# Designing a nanobody against a Nudix hydrolase domain

The target was a Nudix hydrolase domain-containing protein from Alteromonadaceae.

Target sequence: MDKTTFFSRFHCQTARHSEPDYPLRHSARQAAVMMTLFGEDELEMLFTVRASHLRHHGGQISFPGGGREPADSDLLATALRECEEEIALPASHITPVGQLSPYKTISGFEVTPFIGWTAQLPALNADPSEVESIFSVPLAHLIHPANQHVHWVNRHGRDFPIYFIPWTDKLIWGATAAFIRNLSHLLRV

Starting nanobody, numbered sequentially along the chain: QVQLQESGGGLVQAGGSLRLSCAASGSLSDFDLLGWYRQAPGKQRELVAVINIDYPYYADSVKGRFTISRDNAKNTVYLQMDSLRPEDTAVYYCNARVDDWDEPAYWGQGTQVTVSS

Folding the sequences together gives this model.
């Protein structure tokens, strides 16, 4: 999918699809992630592999992101700050495109995915304390229904879908895959 | 806290087979994804196989040769490795995860698999 098609479809939608998520048990802690697209003719999306020595999420595939801090003016500022901290991608290189519906996690986060675009990806530098590696996946692969697998689990008597998107030797799954599935619904003709 | 303990590693000739086991100290049903990763010397840890309840996923390099399975009654995850190659030589790690943006991943200590030519 090229940039022009992406922007046209993303901005022309009047209703947003939301994958099932978890009811919040407490006041939600706010978080944001940045789903960064790059290129022009064949858009690709950036991902991180979390550093393997982290007690939480070690080896997990995710978007740059984190919890809102008091100094963040809004959740977009959170997403942009986390991009610069984790992968050295400056806010000045990212054109904000929009956001997806917030997603509630079982641990009590409300995560807002933001969409960003850049024509040319600068040299990236993973912060080794947070990120093991950075990779990209073609947007066309991510949004193709044949590459999105679903498995239903039962939790406390309620069924929840868990999504999986294989790519080479990597597996994008769970909340990260749910964000991509929400995006894919906005991009369908 | 769940503890994961791998076993079944060792030395095997190319073309041979090995079965790895991962015993969990708690119920496997508490997890959304169970699996095996491996790390060869000087390389990054890579996915080998994962299973969500009954739905397995395999890395392309092992597809058709390896089979992941689980036994909930024994709280054990298995990796059957057939048609082994020298490139499969690595430390194999068991992994358990919950589908949550901020929940911990649980790792075993690893078991060495060495495939001789």
């Amino acid at each position: 999918m090229d940039k022009t098609t992406f922007f046209s479809r993303f901005h022309c939608q009047t209703a947003r699809h939301s994958e099932p998520d978890y009811p919040l048990r407490h006041s939600a802690r706010q978080a944001a992630v940045m789903m960064t697209l790059f290129g022009e003719d064949e858009l690709e999306m950036l991902f991180t592999v979390r550093a393997s020595h982290l007690r939480h999420h070690g080896g997990q595939i995710s978007f740059p992101g984190g919890g809102r801090e008091p100094a963040d003016s809004d959740l977009l500022a959170t997403a942009l700050r986390e991009c610069e901290e984790e992968i050295a991608l400056p806010a000045s290189h990212i054109t904000p495109v929009g956001q997806l519906s917030p997603y509630k996690t079982i641990s009590g986060f409300e995560v807002t995915p933001f969409i960003g675009w850049t024509a040319q990806l600068p040299a990236l530098n993973a912060d080794p304390s947070e990120v093991e590696s950075i990779f990209s996946v073609p947007l066309a692969h991510l949004i193709h229904p044949a590459n999105q697998h679903v498995h239903w689990v039962n939790r406390h008597g309620r069924d929840f879908p868990i999504y999986f998107i294989p790519w080479t030797d990597k597996l994008i799954w769970g909340a990260t895959a749910a964000f991509i599935r929400n995006l894919s619904h906005l991009l369908r003709v | 806290q769940v503890q994961l303990q791998e076993s079944g590693g060792g030395l095997v000739q190319a073309g041979g087979s090995l079965r790895l086991s991962c015993a969990a100290s708690g119920s496997l049903s508490d997890f959304d994804l169970l699996g095996w990763y491996r790390q060869a010397p000087g390389k990054q840890r890579e996915l080998v196989a994962v299973i969500n309840i009954d739905y397995p996923y395999y890395a392309d390099s092992v597809k058709g040769r390896f089979t992941i399975s689980r036994d909930n009654a024994k709280n054990t995850v298995y990796l059957q490795m057939d048609s082994l190659r020298p490139e499969d030589t690595a430390v194999y790690y068991c992994n358990a995860r919950v589908d949550d943006w901020d929940e911990p991943a649980y790792w075993g200590q690893g078991t060495q698999v060495t495939v001789s030519s």

Nothing here was measured: every structure and every effect on binding is a computed prediction.

## CDR3 and the edge of CDR2

In terms of binding the target, R97Q in CDR3 was predicted to make the binder superior to the starting design. Arg97 had hydrogen-bonded to the backbone of target Gly58 and rested against target Gln60 and Trp173. Gln97 stayed against both and hydrogen-bonded to Trp173 instead, while binder Arg45 reached target His57. A shorter, neutral amide may have suited this spot better. The candidate became the baseline.

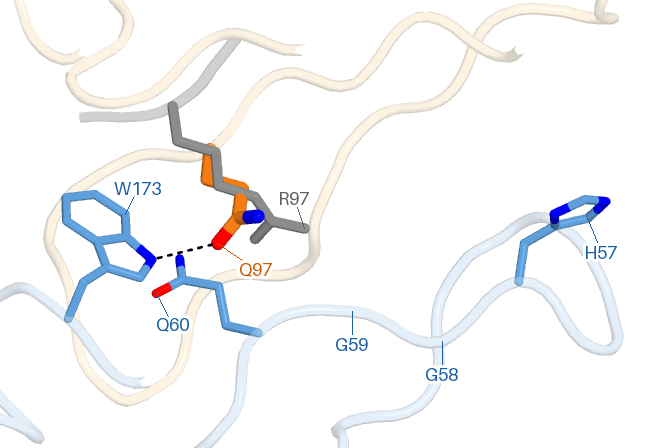
R97Q near target Gly58, Gln60 and Trp173, with the old side chain gray, the new one orange and target residues blue. Here and below, any dashes link polar atoms that lie close in one sampled model; the text goes by what most predictions agree on, which may be fewer bonds.

Introducing D102Q into CDR3 left the predicted affinity about unchanged. Asp102 had only grazed target Arg50, Ser107 and Phe109. Gln102 settled against Phe109, but binder Trp101 lost contact with target Thr105 and binder Trp107 with target Leu54. Gains and losses may have cancelled, and the baseline stayed.

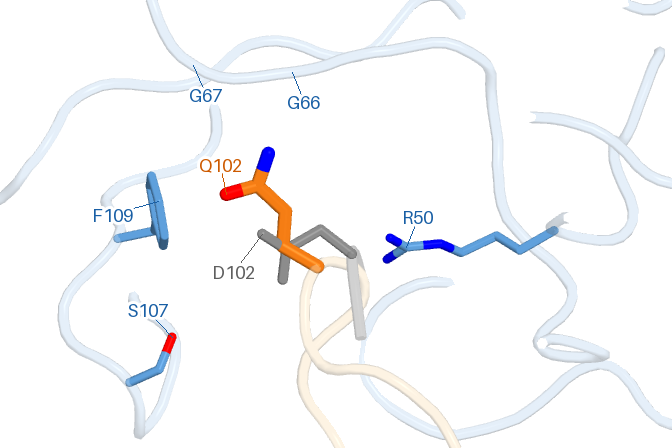
D102Q near target Arg50, Ser107 and Phe109.

Carrying D54K in CDR2, the binder was predicted to bind worse than the baseline. Asp54 had brushed target His151, whereas Lys54 found no lasting partner, and the backbone hydrogen bond from binder Asn52 to His151 disappeared. A long, positive side chain probably suited the histidine's surroundings less well. Asp54 was retained.

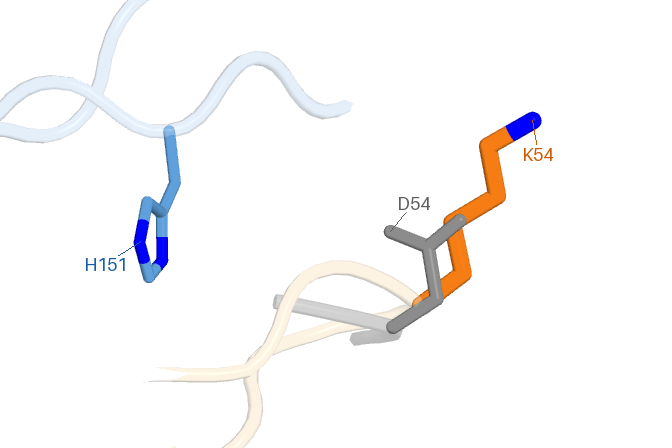
D54K beside target His151.

The takeaway for E103R in CDR3 was that modelled binding held steady. Glu103 had hydrogen-bonded to target Gln60 through its backbone. Arg103 kept that bond and added packing and a side-chain hydrogen bond to the same residue. Neither these contacts nor the reversed charge brought a clear benefit, so the baseline stood.

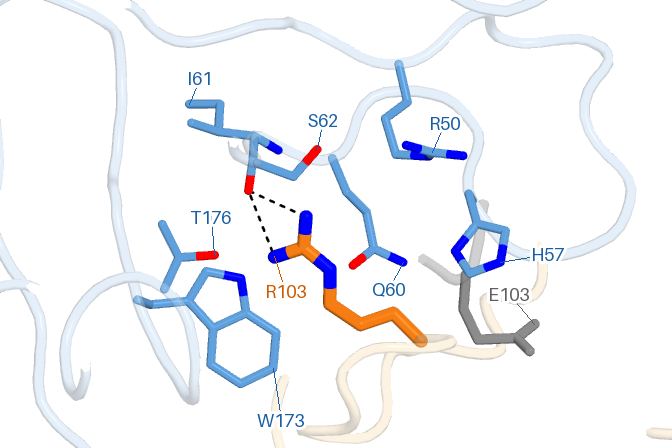
E103R near target His57, Gln60 and Trp173.

For binding the target, D99M in CDR3 presumably made the binder inferior to the baseline. Asp99 had lain against target Trp173 and Gly174, hydrogen-bonding to target Tyr22 and the backbone of Ala175. Met99 kept the packing and reached target Ile162, but lost those bonds. Extra hydrophobic contact apparently could not replace the polar anchoring, and the substitution was dropped.

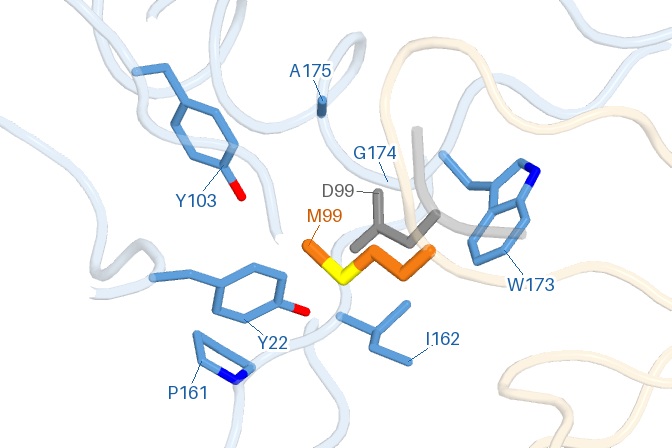
D99M among target Tyr22, Ile162, Trp173, Gly174 and Ala175.

Introducing D99L sharply decreased the predicted affinity. No reliable binding arrangement emerged, so there were no new contacts to inspect. Like methionine, leucine cannot make the side-chain hydrogen bonds of Asp99, and its branched shape may have been harder still to accommodate. Asp99 stayed.

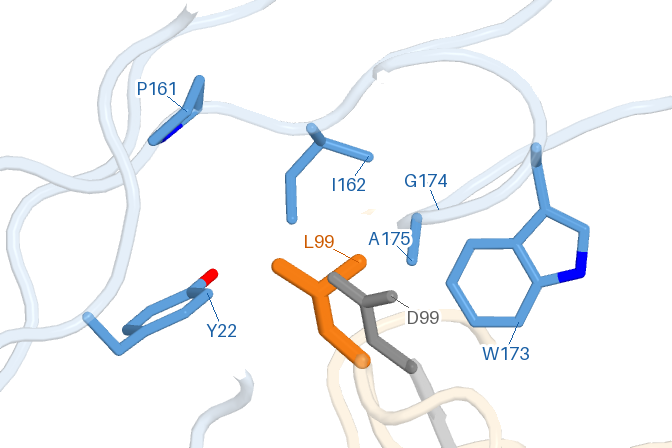
D99L with target Tyr22, Trp173, Gly174 and Ala175.

With E103N in CDR3, the binder was expected to bind better than the baseline. Asn103 preserved the backbone hydrogen bond to target Gln60 and added packing against Gln60 and target Trp173, although binder Arg45 and Tyr93 left target His57. Arginine had also removed the negative charge, without benefit, so the compact, neutral amide was the likelier advantage. This candidate became the baseline.

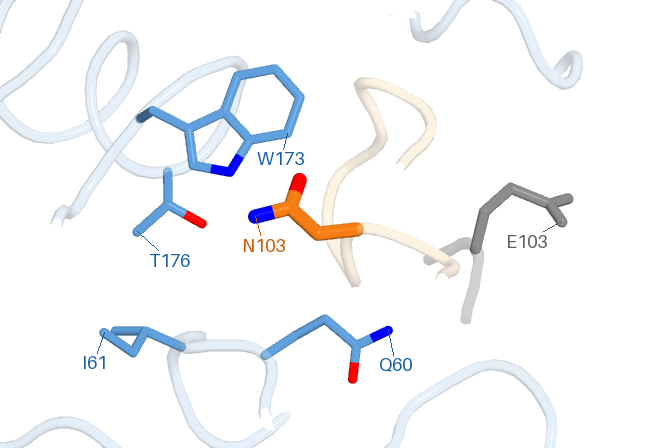
E103N near target Gln60 and Trp173, with the old binder laid onto the new pose.

## CDR2 and the target's strands around His151

For Y57F in CDR2, combined with V98I and D102G in CDR3, the takeaway was that predicted binding improved. Binder Tyr57 had contacted target Pro166 and Leu171, and Phe57 extended this to target His149 and Phe164, a largely nonpolar patch suited to a bare ring. Ile98, like the valine before it, only skimmed target Trp173, and position 102 remained marginal. Binder Asp100 also gained contacts with target Ile106 and Ser107. No single substitution could be credited, and all three entered the baseline.

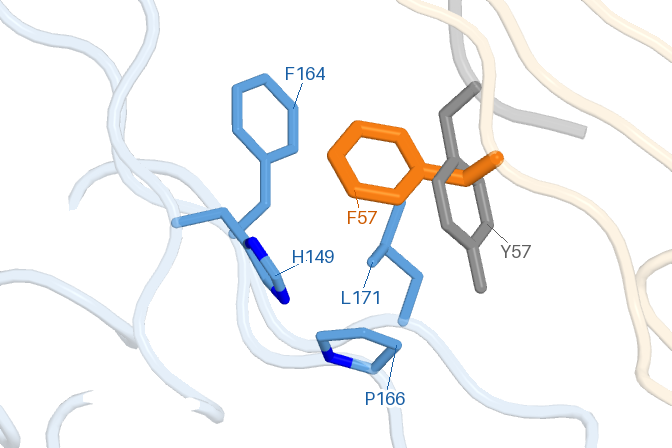
Y57F against target His149, Phe164, Pro166 and Leu171.

As a binder of this target, the candidate with N52R in CDR2 was predicted to be far inferior to the baseline. Asn52 had hydrogen-bonded to target His151 through both backbone and side chain while touching target Phe164. Arg52 lost those bonds and stretched across target Val153, Ile162 and Phe164, placing a charged group by a hydrophobic surface. That mismatch and the lost anchor plausibly explained the drop. Asn52 was kept.

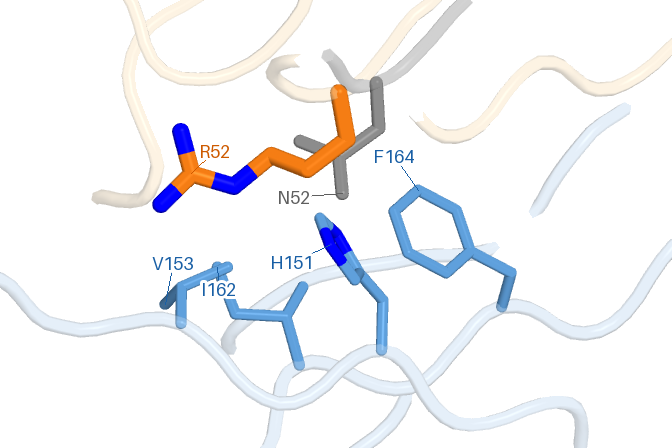
N52R near target His151, Val153, Ile162 and Phe164.

Introducing N52D decreased the computed affinity. Asp52 still hydrogen-bonded to target His151, but lost the backbone bond and the contact with target Phe164, which binder Tyr55 also left. Aspartate is nearly the same shape as asparagine, so the site seemed to prefer a neutral amide able to donate as well as accept hydrogen bonds. The baseline was unchanged.

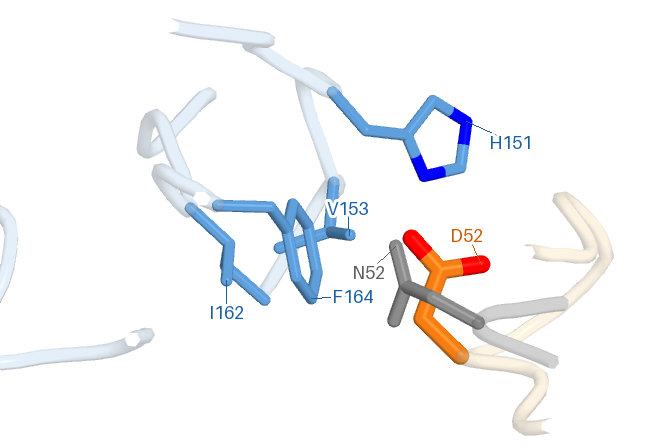
N52D near target His151 and Phe164.

## CDR1 and the tip of CDR3

Carrying D32M in CDR1, the binder was predicted to bind better than the baseline. Asp32 had formed a salt bridge with target Arg155 while lying against target Ile162 and Trp173. Met32 gave up the bridge and nestled against all three, and binder Asp30 gained a hydrogen bond to target His156. Binder Gln97 also switched its hydrogen bond from target Trp173 to Gln60. A flexible, nonpolar side chain probably matched these neighbours better than a carboxylate. D32M joined the baseline.

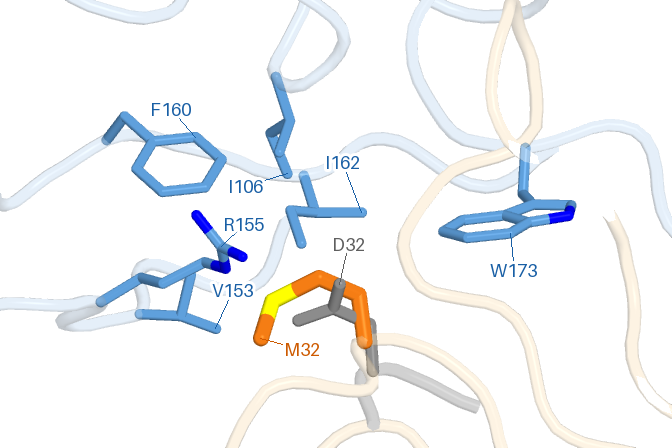
D32M among target Arg155, Ile162 and Trp173.

The lesson of G102N in CDR3 was that modelled binding deteriorated. Gly102 had lightly touched target Ser107 and Phe109, and Asn102 made similarly faint contact with target Gln60 and Ser62. The binder shifted, separating its Met32 from target Arg155 and Ile162 and its Asp30 from target His156. Glycine may have allowed a loop shape that kept CDR1 seated, and it was retained.

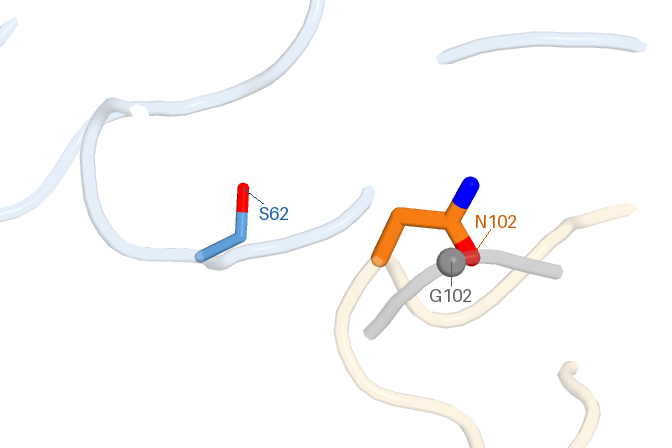
G102N near target Ser62, with the old binder laid onto the new pose.

## The CDR2 loop and its neighbours

In terms of target binding, I53G in CDR2 presumably left the binder inferior to the baseline. Ile53 had just reached target His151 and Val153. Gly53 made no consistent contact, and binder Asp54 lost the hydrogen bond it now had with His151. Glycine may have loosened a loop that positioned its neighbours, so even a marginal contact residue could matter. Ile53 stayed.

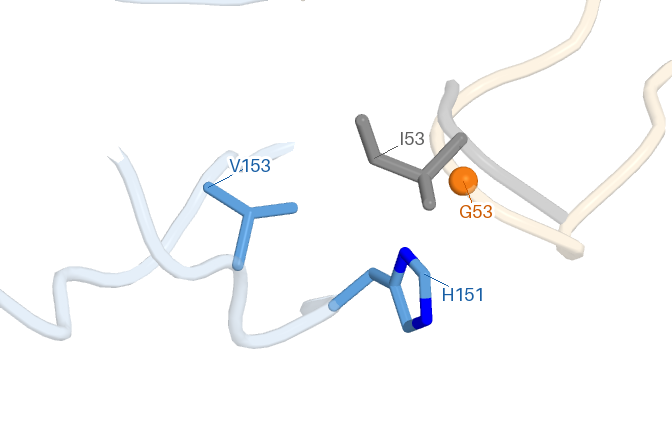
I53G near target His151 and Val153.

Introducing Y55N into CDR2 greatly decreased the predicted affinity. Tyr55 had lain against target His151 and Phe164. Asn55 reached only His151, and binder Asp54 lost its hydrogen bond to that residue. A broad aromatic ring could presumably span these two target rings as a small amide could not. The candidate was set aside.

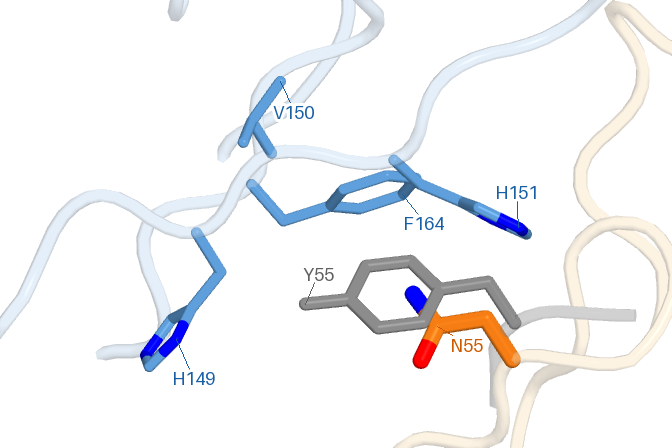
Y55N near target His151 and Phe164.

Carrying V50L and N52G in CDR2 together with D99N in CDR3, the binder was expected to bind far worse than the baseline. Leu50 met target Leu171 more fully than valine had, but Gly52 lost the hold on target His151 and Phe164. Asp99, which in this baseline contacted target Gln60, Ile106 and Ser107, gave way to an asparagine lying against target Trp173 and Gly174. The binder moved, and its Asp30 and Met32 lost contacts. Removing Asn52 was a plausible cause, though the effects could not be separated. None was kept.

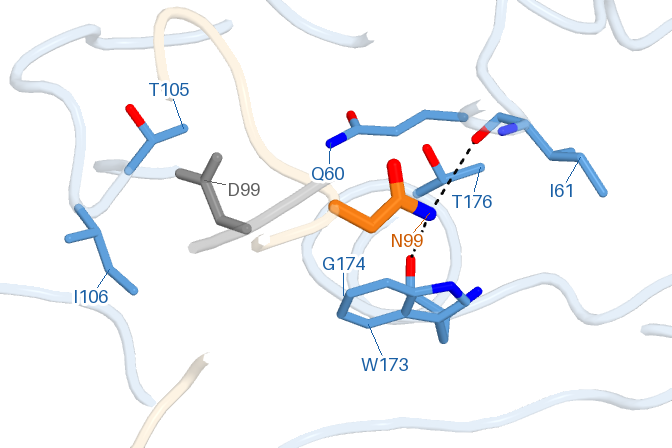
D99N near target Gln60, Ile106, Trp173 and Gly174.

## CDR3 from base to tip, with CDR1 and CDR2

For A105V in CDR3, the takeaway was that computed binding deteriorated. Ala105 had formed a main-chain hydrogen bond with target His56 and touched target Gln60. Val105 kept both and added target His57, yet binder Asn52 lost its bonds to target His151 and binder Asn103 its bond to target Gln60. The extra bulk may have nudged the binder out of register. Ala105 remained.

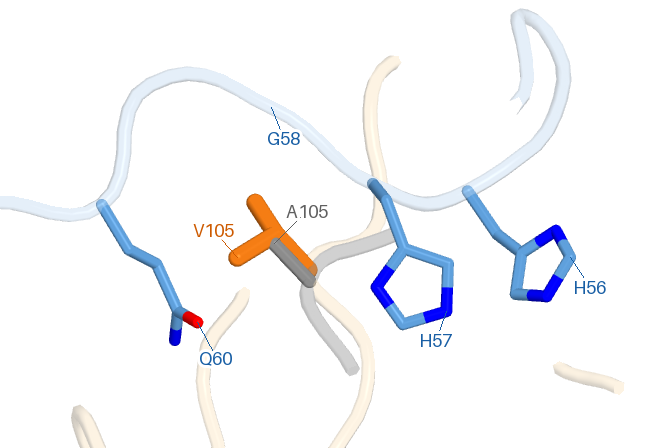
A105V beside target His56, His57 and Gln60.

Together, L33V in CDR1, N52I in CDR2 and D100F in CDR3 were predicted to make the binder far inferior to the baseline. No credible bound arrangement was found. Leu33 had rested against target Trp173, Asn52 had held target His151, and Asp100 had hydrogen-bonded to target Ala175 and Thr176. Carboxylates suit exposed backbone amides at the start of a helix, where these two target residues sit, and phenylalanine offers no equivalent. The blame could not be assigned to one substitution, and all were discarded.

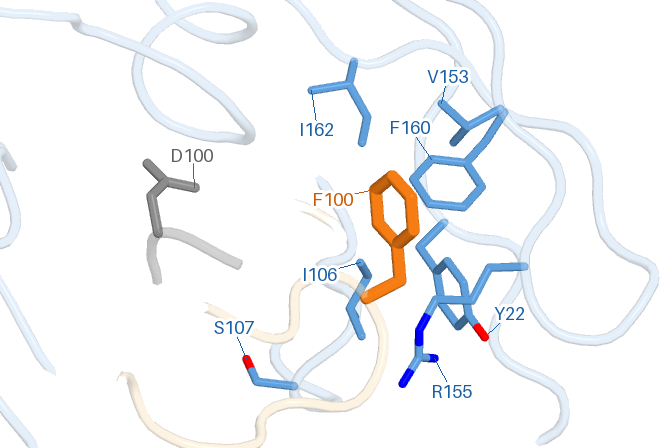
D100F with target Tyr22, Ile106 and Ser107, the variant laid onto the earlier design's pose.

Introducing W101S into CDR3 decreased the predicted affinity. Trp101 had filled a pocket lined by target Ala31, Val33, Gly66, Thr105, Phe109 and Val111, with a backbone hydrogen bond to target Ser107. Ser101 only grazed target Gln60, Thr105 and Ala175, and binder Asp99 and Asn103 lost their contacts with Ser107. Vacating this largely hydrophobic pocket was the likely cost, and Trp101 was retained.

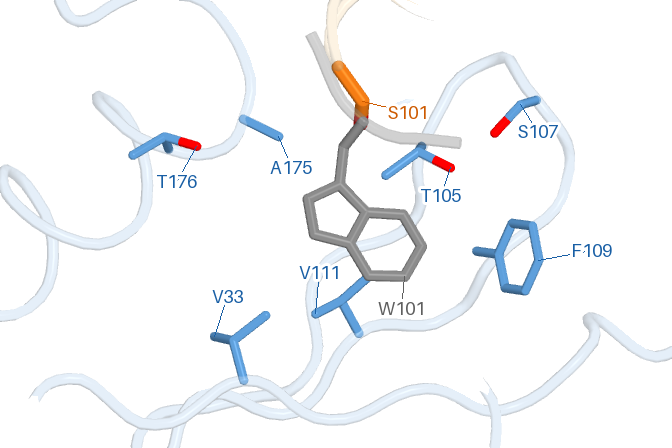
W101S near target Val33, Thr105, Phe109 and Val111.

## The assembled interface

The best design carried D32M, Y57F, R97Q, V98I, D102G and E103N. It was predicted to bind far better than the starting nanobody, with a confidently modelled interface.

Final sequence: QVQLQESGGGLVQAGGSLRLSCAASGSLSDFMLLGWYRQAPGKQRELVAVINIDYPFYADSVKGRFTISRDNAKNTVYLQMDSLRPEDTAVYYCNAQIDDWGNPAYWGQGTQVTVSS

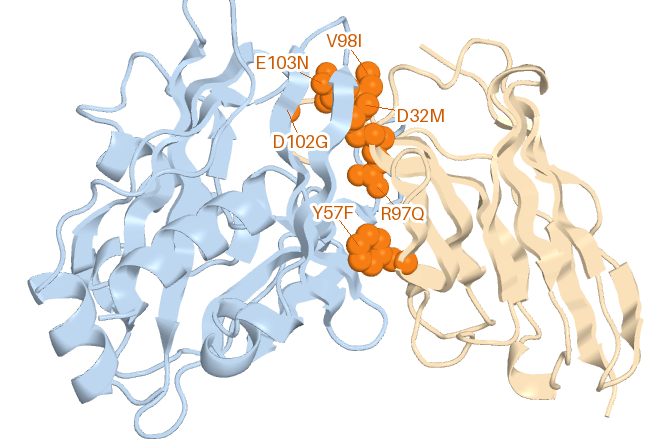
The final complex, with the target pale blue, the binder pale orange and side chains that differ from the start as orange spheres.

## What the target wants from a binder

In CDR3, the predictions favored a large aromatic residue at 101 for the pocket around target Val33 and Phe109, and neutral amides at 97 and 103 near target Gln60. They favored aspartate over hydrophobic side chains at 99, and small residues at 102 and 105. Asp100 anchored the target helix at Ala175 and Thr176, though it was never changed alone.

In CDR2, they favored Asn52 and Asp54 for hydrogen bonding to target His151, supported by Ile53, with aromatic rings at 55 and 57 covering the surface around target Phe164. The preference for Phe57 over tyrosine rested on a combined change. In CDR1, nonpolar Met32 against target Arg155, Ile162 and Trp173 was preferred to a salt bridge.

The changes to avoid, by these predictions, were a charge at 52, lysine at 54, glycine at 53, small polar replacements for Tyr55 or Trp101, hydrophobic residues at 99, and added bulk at Gly102 or Ala105. A new local contact was seldom worth the loss of an established anchor elsewhere.